Q: How does a nanobody grip a surface where greasy leucine and isoleucine side chains lie among glutamines and charged groups? That is the problem posed by this site on a DUF4325 domain-containing protein from Companilactobacillus.

Target: MKKIVIQKVINNSLAVNTEQGKMVFTVINEALNHGEKITIDFTGLSTITTAFLNLSIGRLYQMNTQEELKERINVDLSTLSLYQQEKLQRVIDNVKVKIDDEKLNEG

Starting nanobody: QVQLVESGGGLVQPGRSLRLSCAASGYTNDIFIMAWYRQAPGKQRELVASILDENSINYADSVKGRFTISRDNGKNTVYLQMNSLKPEDTAVYYCNVPSKRYWGQGTQVTVSS

Here is the predicted structure of the unmutated complex.
């Protein structure tokens, strides 16, 4: 199981913008494409914004079902404060729509 | 509308076990964090455990190794197995979905010799 430490991926304790979110998503997605099981570790982050979470974690749930992700991804809740867990849940709620989106392939 | 119903509390002697249940209804999202909190008299409410799925679980340090949180497949029910109970575990236990800010009425756990 591969541990992805977000602070190390973005080289910053502030996880605040969409570019950082895309960096983290890319690392996670590449690991998944190689069949790896991963742990997402939030240690070392002093700030986590919804902008960052939407494009990192939210995007994973937007593109995959919970059934697909739960066997391959461990979201290490122990590395998140209560407030950060609330923020994560809001992000998941906002992108909970499963994307079965054939129309993107036509455009 | 979301409803959270806690059950399973009671009066027990130190060293014994209780199993709490939290049934969520009216919640339409397939993916949600559910958490157990507790509040002793005169103290602030504190996180006990949280779960997103069987591989994404958090415990407070004071309960690690004694409490186990789990989730029923196909139902929105979360359990808290509390082993080796101590008097300091005495509290009202609440379940909560963080993003919804809904709190149940709680279930009393009393551990006394």
């Amino acid at each position: 199981m591969k541990k992805i430490v977000i602070q190390k991926v973005i080289n910053n304790s502030l996880a605040v913008n969409t570019e950082q979110g895309k960096m983290v998503f890319t690392v996670i997605n590449e690991a998944l494409n190689h069949g790896e099981k991963i742990t997402i570790d939030f240690t070392g982050l002093s700030t986590i914004t919804t902008a960052f979470l939407n494009l990192s974690i939210g995007r994973l749930y937007q593109m995959n079902t919970q059934e697909e992700l739960k066997e391959r991804i461990n979201v290490d809740l122990s590395t998140l404060s209560l407030y950060q867990q609330e923020k994560l849940q809001r992000v998941i709620d906002n992108v909970k729509v499963k994307i079965d989106d054939e129309k993107l392939n036509e455009g | 509308q979301v409803q959270l119903v806690e059950s399973g509390g009671g009066l027990v002697q130190p060293g014994r076990s209780l199993r709490l249940s939290c049934a969520a209804s009216g919640y339409t999202n397939d993916i949600f964090i559910m958490a157990w909190y507790r509040q002793a008299p005169g103290k602030q409410r504190e996180l006990v455990a949280s779960i997103l799925d069987e591989n994404s679980i958090n415990y407070a340090d004071s309960v690690k190794g004694r409490f186990t949180i789990s989730r029923d497949n196909g139902k929105n029910t979360v359990y808290l197995q509390m082993n080796s109970l101590k008097p300091e575990d005495t509290a009202v236990y609440y379940c909560n979905v963080p993003s919804k800010r809904y709190w149940g009425q709680g279930t009393q756990v009393t551990v006394s010799s």

A: It has to cover nonpolar patches without leaving polar groups unpaired. All structures and outcomes here are computed, with none confirmed by experiment. Numbering is sequential along each chain, not an antibody scheme. Each variant is built on, and compared with, the best design so far, the incumbent.

Q: What does P98S do? The binder's Pro98, in CDR3, rests against the target's Glu86.

A: The variant is expected to bind about as well, so the incumbent stays. Serine only grazes the target's Gln89 and Asp93, suggesting that the proline contact is dispensable.

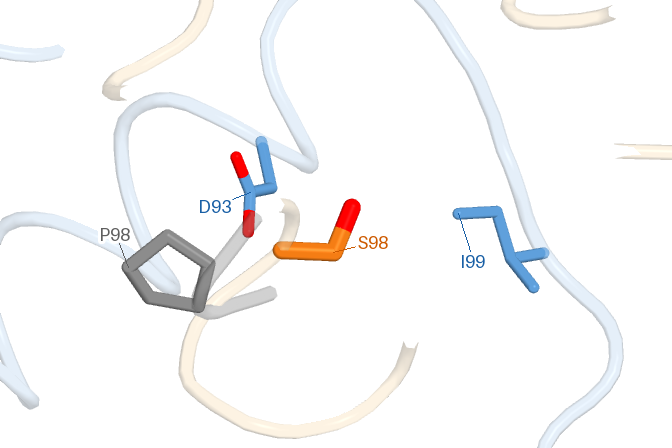
P98S near the target's Asp93 and Ile99, with the old binder laid onto the new pose, the old side chain gray, the new one orange and target residues blue. Each close-up shows one of several predicted models, with close polar atoms joined by dashes; the text goes by what most predictions agree on, which may be fewer bonds.

Q: And S50T+L52S in CDR2? Ser50 hydrogen-bonds to the target's Gln85, and Leu52 touches its Val75.

A: This is expected to be a weaker binder, and no reliable pose emerges. Threonine's extra methyl may crowd the hydrogen bond, or serine may leave a nonpolar patch uncovered.

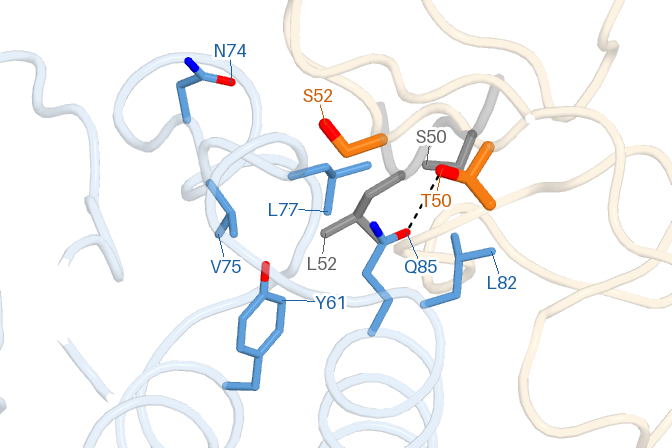
S50T+L52S with the target's Tyr61, Val75, Leu77 and Gln85.

Q: What about D30N? Asp30, in CDR1, just brushes the target's Gln66.

A: It is expected to be a stronger binder and becomes the incumbent. Asparagine makes the same faint contact. However, the binder's Asn29 moves its hydrogen bond from the target's Asp93 to the Ile92 backbone, and the binder's Glu54 gains a salt bridge to the target's Lys70. Removing a charge may let the loops settle differently.

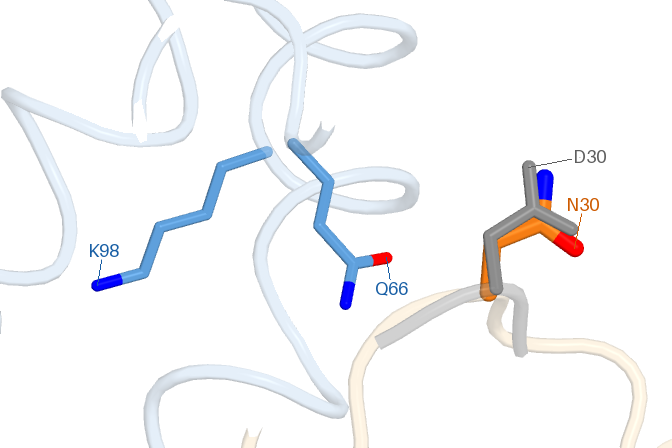
D30N with the target's Gln66 and Lys98.

Q: How does N58A+S99Q fare? Asn58, in CDR2, lies against the target's Leu77 and Ser78, and Ser99, in CDR3, against its Gln89 and Arg90.

A: A stronger binder is expected, and both swaps carry forward. Alanine keeps the same neighbors, so the amide seems unnecessary, while glutamine meets the target's Glu86 and Arg90. The binder's Asn29 loses its bond to that Ile92 backbone. Either swap could account for the gain.

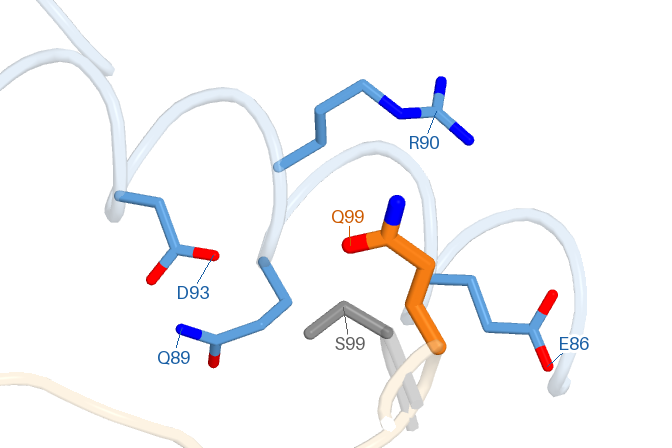
S99Q with the target's Glu86, Gln89, Arg90 and Asp93.

Q: What of I33V+V97T? Ile33, in CDR1, contacts the target's Leu77 and Leu88, and its backbone hydrogen-bonds to the target's Gln89. Val97, in CDR3, touches that same glutamine.

A: The variant is expected to be a much weaker binder, with no dependable pose. Both swaps reduce nonpolar surface, one removing a carbon and the other trading a methyl for a hydroxyl, which may loosen the fit.

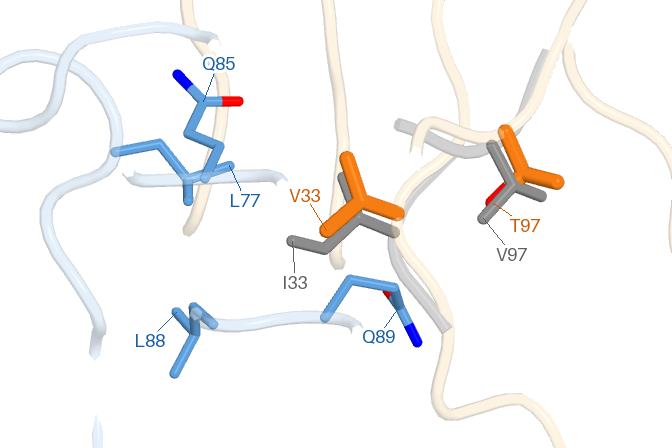
I33V+V97T with the target's Leu77, Gln85, Leu88 and Gln89.

Q: And I33Q+S50T, changing the isoleucine against the target's leucines and the serine bonded to its Gln85?

A: Expect a far weaker binder. The prediction cannot place it with confidence. An amide is probably a poor partner for leucines, though the threonine may share the blame.

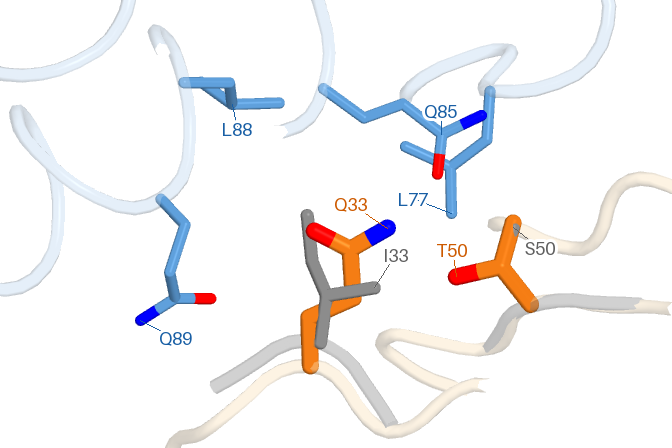
I33Q+S50T laid onto the earlier design's pose, with the target's Leu77, Gln85, Leu88 and Gln89.

Q: What happens with D53L+Q99G? Asp53, in CDR2, touches the target's Lys70, and Gln99 its Glu86 and Arg90.

A: This variant is expected to be a stronger binder and takes over as incumbent. Leucine settles against the target's Gln66 and Leu69, while glycine hardly reaches its Glu86. The binder's Leu52 shifts from the target's Val75 to Tyr61, and the binder's Asn55 gains a hydrogen bond to the target's Ile73 backbone. Better nonpolar coverage is a plausible cause, but glycine's flexibility could also contribute.

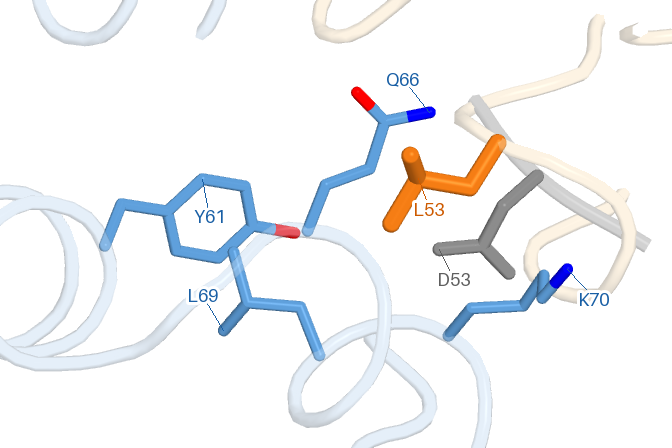
D53L with the target's Tyr61, Gln66, Leu69 and Lys70.

Q: What about I33Y alone? Ile33 now sits among the target's Leu77, Gln85 and Leu88, still bonded through its backbone to Gln89.

A: A much weaker binder is expected, and no trustworthy pose appears. The ring is probably too bulky. Together with the valine and glutamine variants, this suggests a space closely matched to isoleucine.

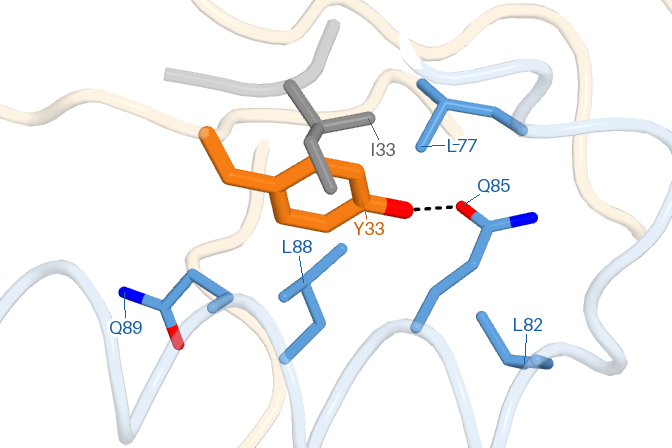
I33Y with the target's Leu77, Gln85, Leu88 and Gln89.

Q: And S50R+L53E? Ser50 bonds to the target's Gln85, and Leu53 covers its Gln66 and Leu69.

A: It is expected to be a far weaker binder, with its placement left uncertain. Arginine may not fit where serine does, and glutamate would put a charge beside the target's leucine. Either could be enough.

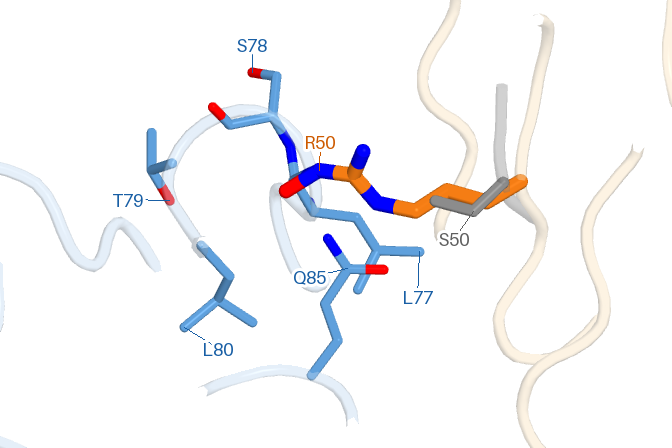
S50R with the target's Leu77, Ser78, Leu80 and Gln85.

Q: How about L53V+K100L? Leu53 meets the target's Gln66 and Leu69, while Lys100, in CDR3, has no lasting contact.

A: The expectation is a weaker binder. Valine only skims the target's Lys70, and the new leucine finds no steady partner. Hydrogen bonds appear elsewhere, but the binder's Glu54 loses its salt bridge, and its Ile33 and Leu52 lose the target's Leu88 and Tyr61, respectively. Valine may be too short, although the swaps are not separated.

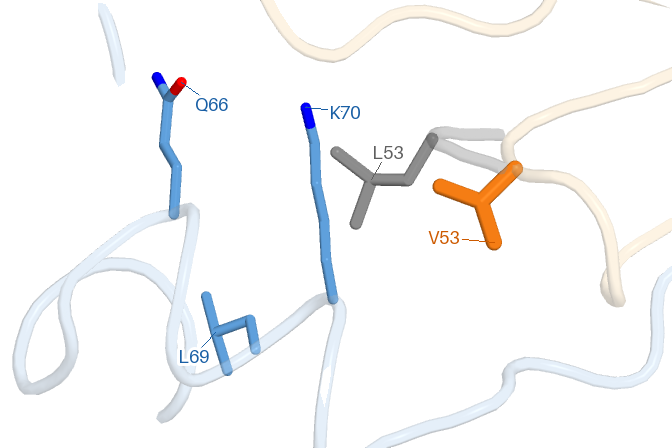
L53V with the target's Gln66, Leu69 and Lys70.

Q: What does L52P+G99S do? Leu52 lies against the target's Tyr61 and Ile92, and Gly99 scarcely meets its Glu86.

A: This is expected to be a much weaker binder, lacking a credible pose. Proline is the likelier culprit, since it shortens the nonpolar reach and constrains the backbone, whereas earlier incumbents accommodate serine at 99.

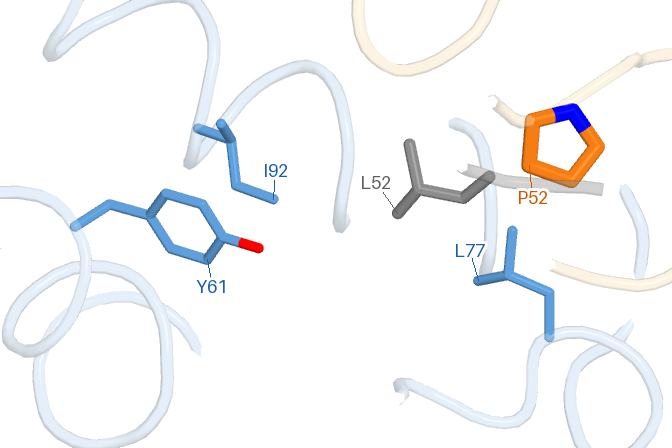
L52P with the target's Tyr61, Leu77 and Ile92.

Q: And I57L+G99K? Ile57, in CDR2, lightly touches the target's Leu77 and Ser78, as Gly99 does its Glu86.

A: A weaker binder is expected. Leucine stays peripheral, while lysine touches the target's Gln89 and forms a salt bridge with its Asp93. The binder's Leu52 loses the target's Tyr61, perhaps offsetting that bridge, but the contacts do not settle the cause.

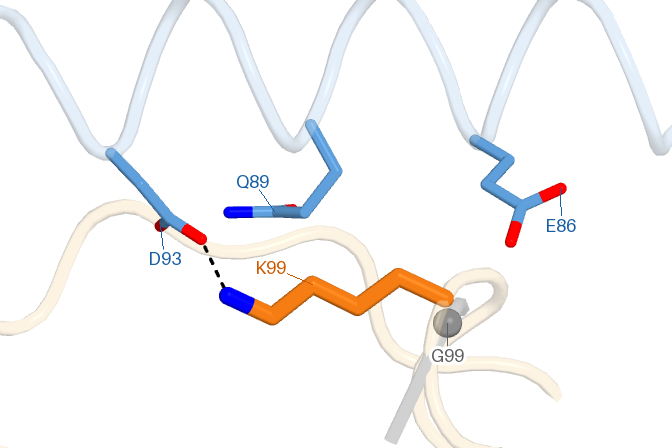
G99K with the target's Glu86, Gln89 and Asp93.

Q: What about S50Y alone, at the serine bonded to the target's Gln85?

A: It is expected to be a far weaker binder, and no convincing pose is found. Tyrosine keeps a hydroxyl but holds it much farther out. Every variant replacing this serine fares worse, which suggests little room here.

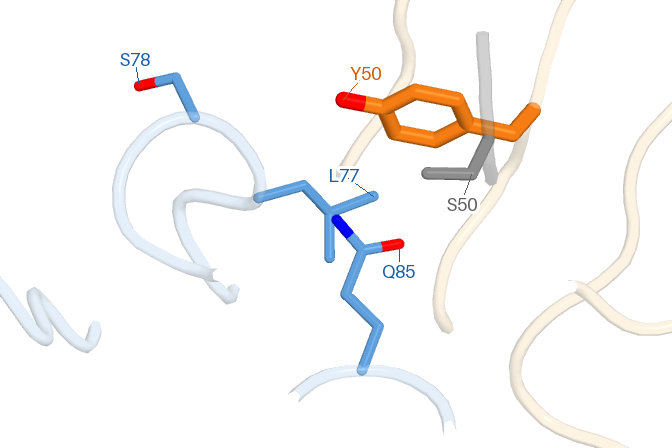
S50Y with the target's Leu77, Ser78 and Gln85.

Q: How does I31F+P98E fare? Ile31, in CDR1, contacts the target's Tyr61 and Gln66, and Pro98 its Glu86.

A: Expect a much weaker binder, without a well-defined pose. Phenylalanine may overfill the space. And although position 98 tolerates serine, glutamate could repel the target's Glu86 or Asp93.

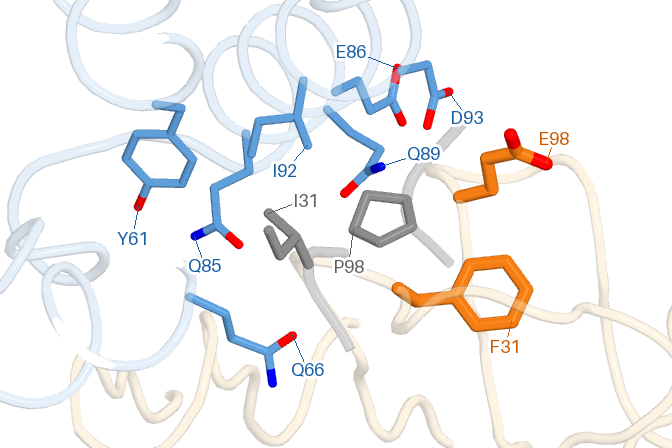
I31F+P98E laid onto the earlier design's pose, with the target's Tyr61, Gln66, Glu86 and Asp93.

Q: And I31P+L52F? Both old residues touch the target's Tyr61, with Ile31 also on its Gln66 and Leu52 on its Ile92.

A: The variant is expected to be a far weaker binder. Proline only brushes the target's Gln89, and the binder's Phe32 takes over the vacated patch. The new phenylalanine meets the target's Tyr61, Val75 and Leu77. Meanwhile, the binder's Leu53, Glu54 and Asn55 lose their links to the target's Leu69, Lys70 and Ile73, suggesting that the rearrangement unseats CDR2.

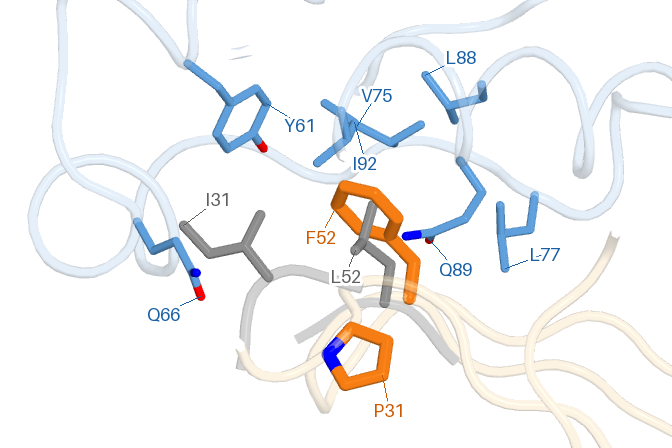
I31P+L52F with the target's Tyr61, Gln66, Val75, Leu77 and Ile92.

Q: What of N29G? Asn29, in CDR1, now only grazes the target's Gln66.

A: It is expected to be a stronger binder, making it the incumbent. Glycine has no persistent contact, so contacts do not explain the gain. Its backbone freedom may ease the loop.

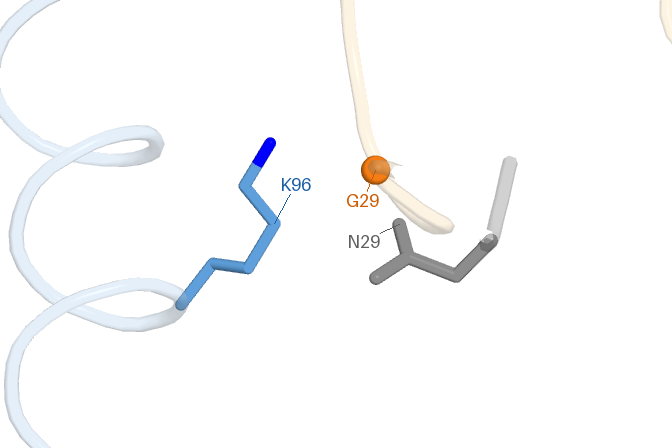
N29G near the target's Lys96, with the old binder laid onto the new pose.

Q: And I57F+K100T? Ile57 skims the target's Leu77 and Ser78, and in this incumbent Lys100 forms a salt bridge with its Asp93.

A: A much weaker binder is expected. Phenylalanine remains marginal, threonine loses the bridge, and the binder's Leu52 replaces its Ser56 against the target's Leu77. The lost charge pair may matter, but so may the added bulk.

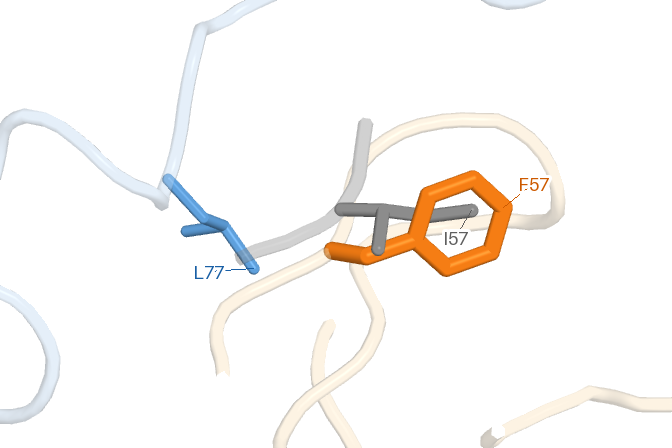
I57F with the target's Leu77.

Q: Which design comes out best?

A: The one carrying N29G+D30N+D53L+N58A+S99G. It is expected to be a much stronger binder than the start, and its interface is predicted with confidence.

Final nanobody: QVQLVESGGGLVQPGRSLRLSCAASGYTGNIFIMAWYRQAPGKQRELVASILLENSIAYADSVKGRFTISRDNGKNTVYLQMNSLKPEDTAVYYCNVPGKRYWGQGTQVTVSS

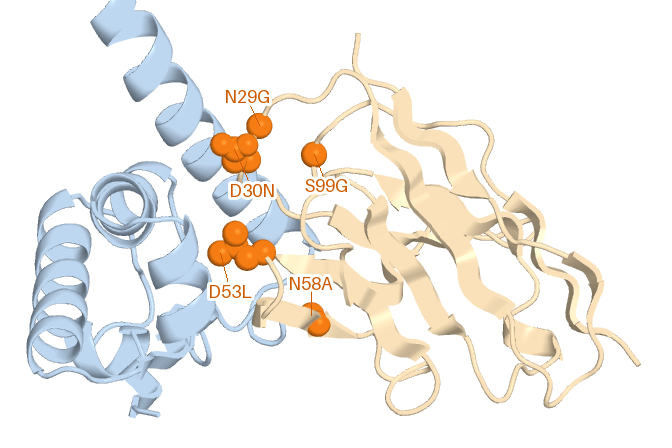
The final complex, with the target pale blue, the binder pale orange and side chains that differ from the start as orange spheres.

Q: So what does this target want from a binder?

A: The predictions favor closely fitted aliphatic side chains: Ile31 against the target's Tyr61, Gln66 and Ile92, Ile33 against its Leu77 and Leu88, Leu52 against its Ile92, and Leu53 against its Gln66, Leu69 and Lys70. The binder's framework residues Tyr37 and Leu47 cover the target's Leu82.

On the polar side, they favor a small Ser50 bonded to the target's Gln85, Asn55 and Ser56 bonded to its backbone from Lys70 to Val75, and probably Lys100 paired with its Asp93. Small or neutral residues suit binder positions 29, 30, 58 and 99.

They disfavor tyrosine at binder positions 33 and 50 most clearly. Paired swaps also caution against aromatic rings or proline at 31 and 52, shorter side chains at 33, 52 and 53, and glutamate at 53 or 98.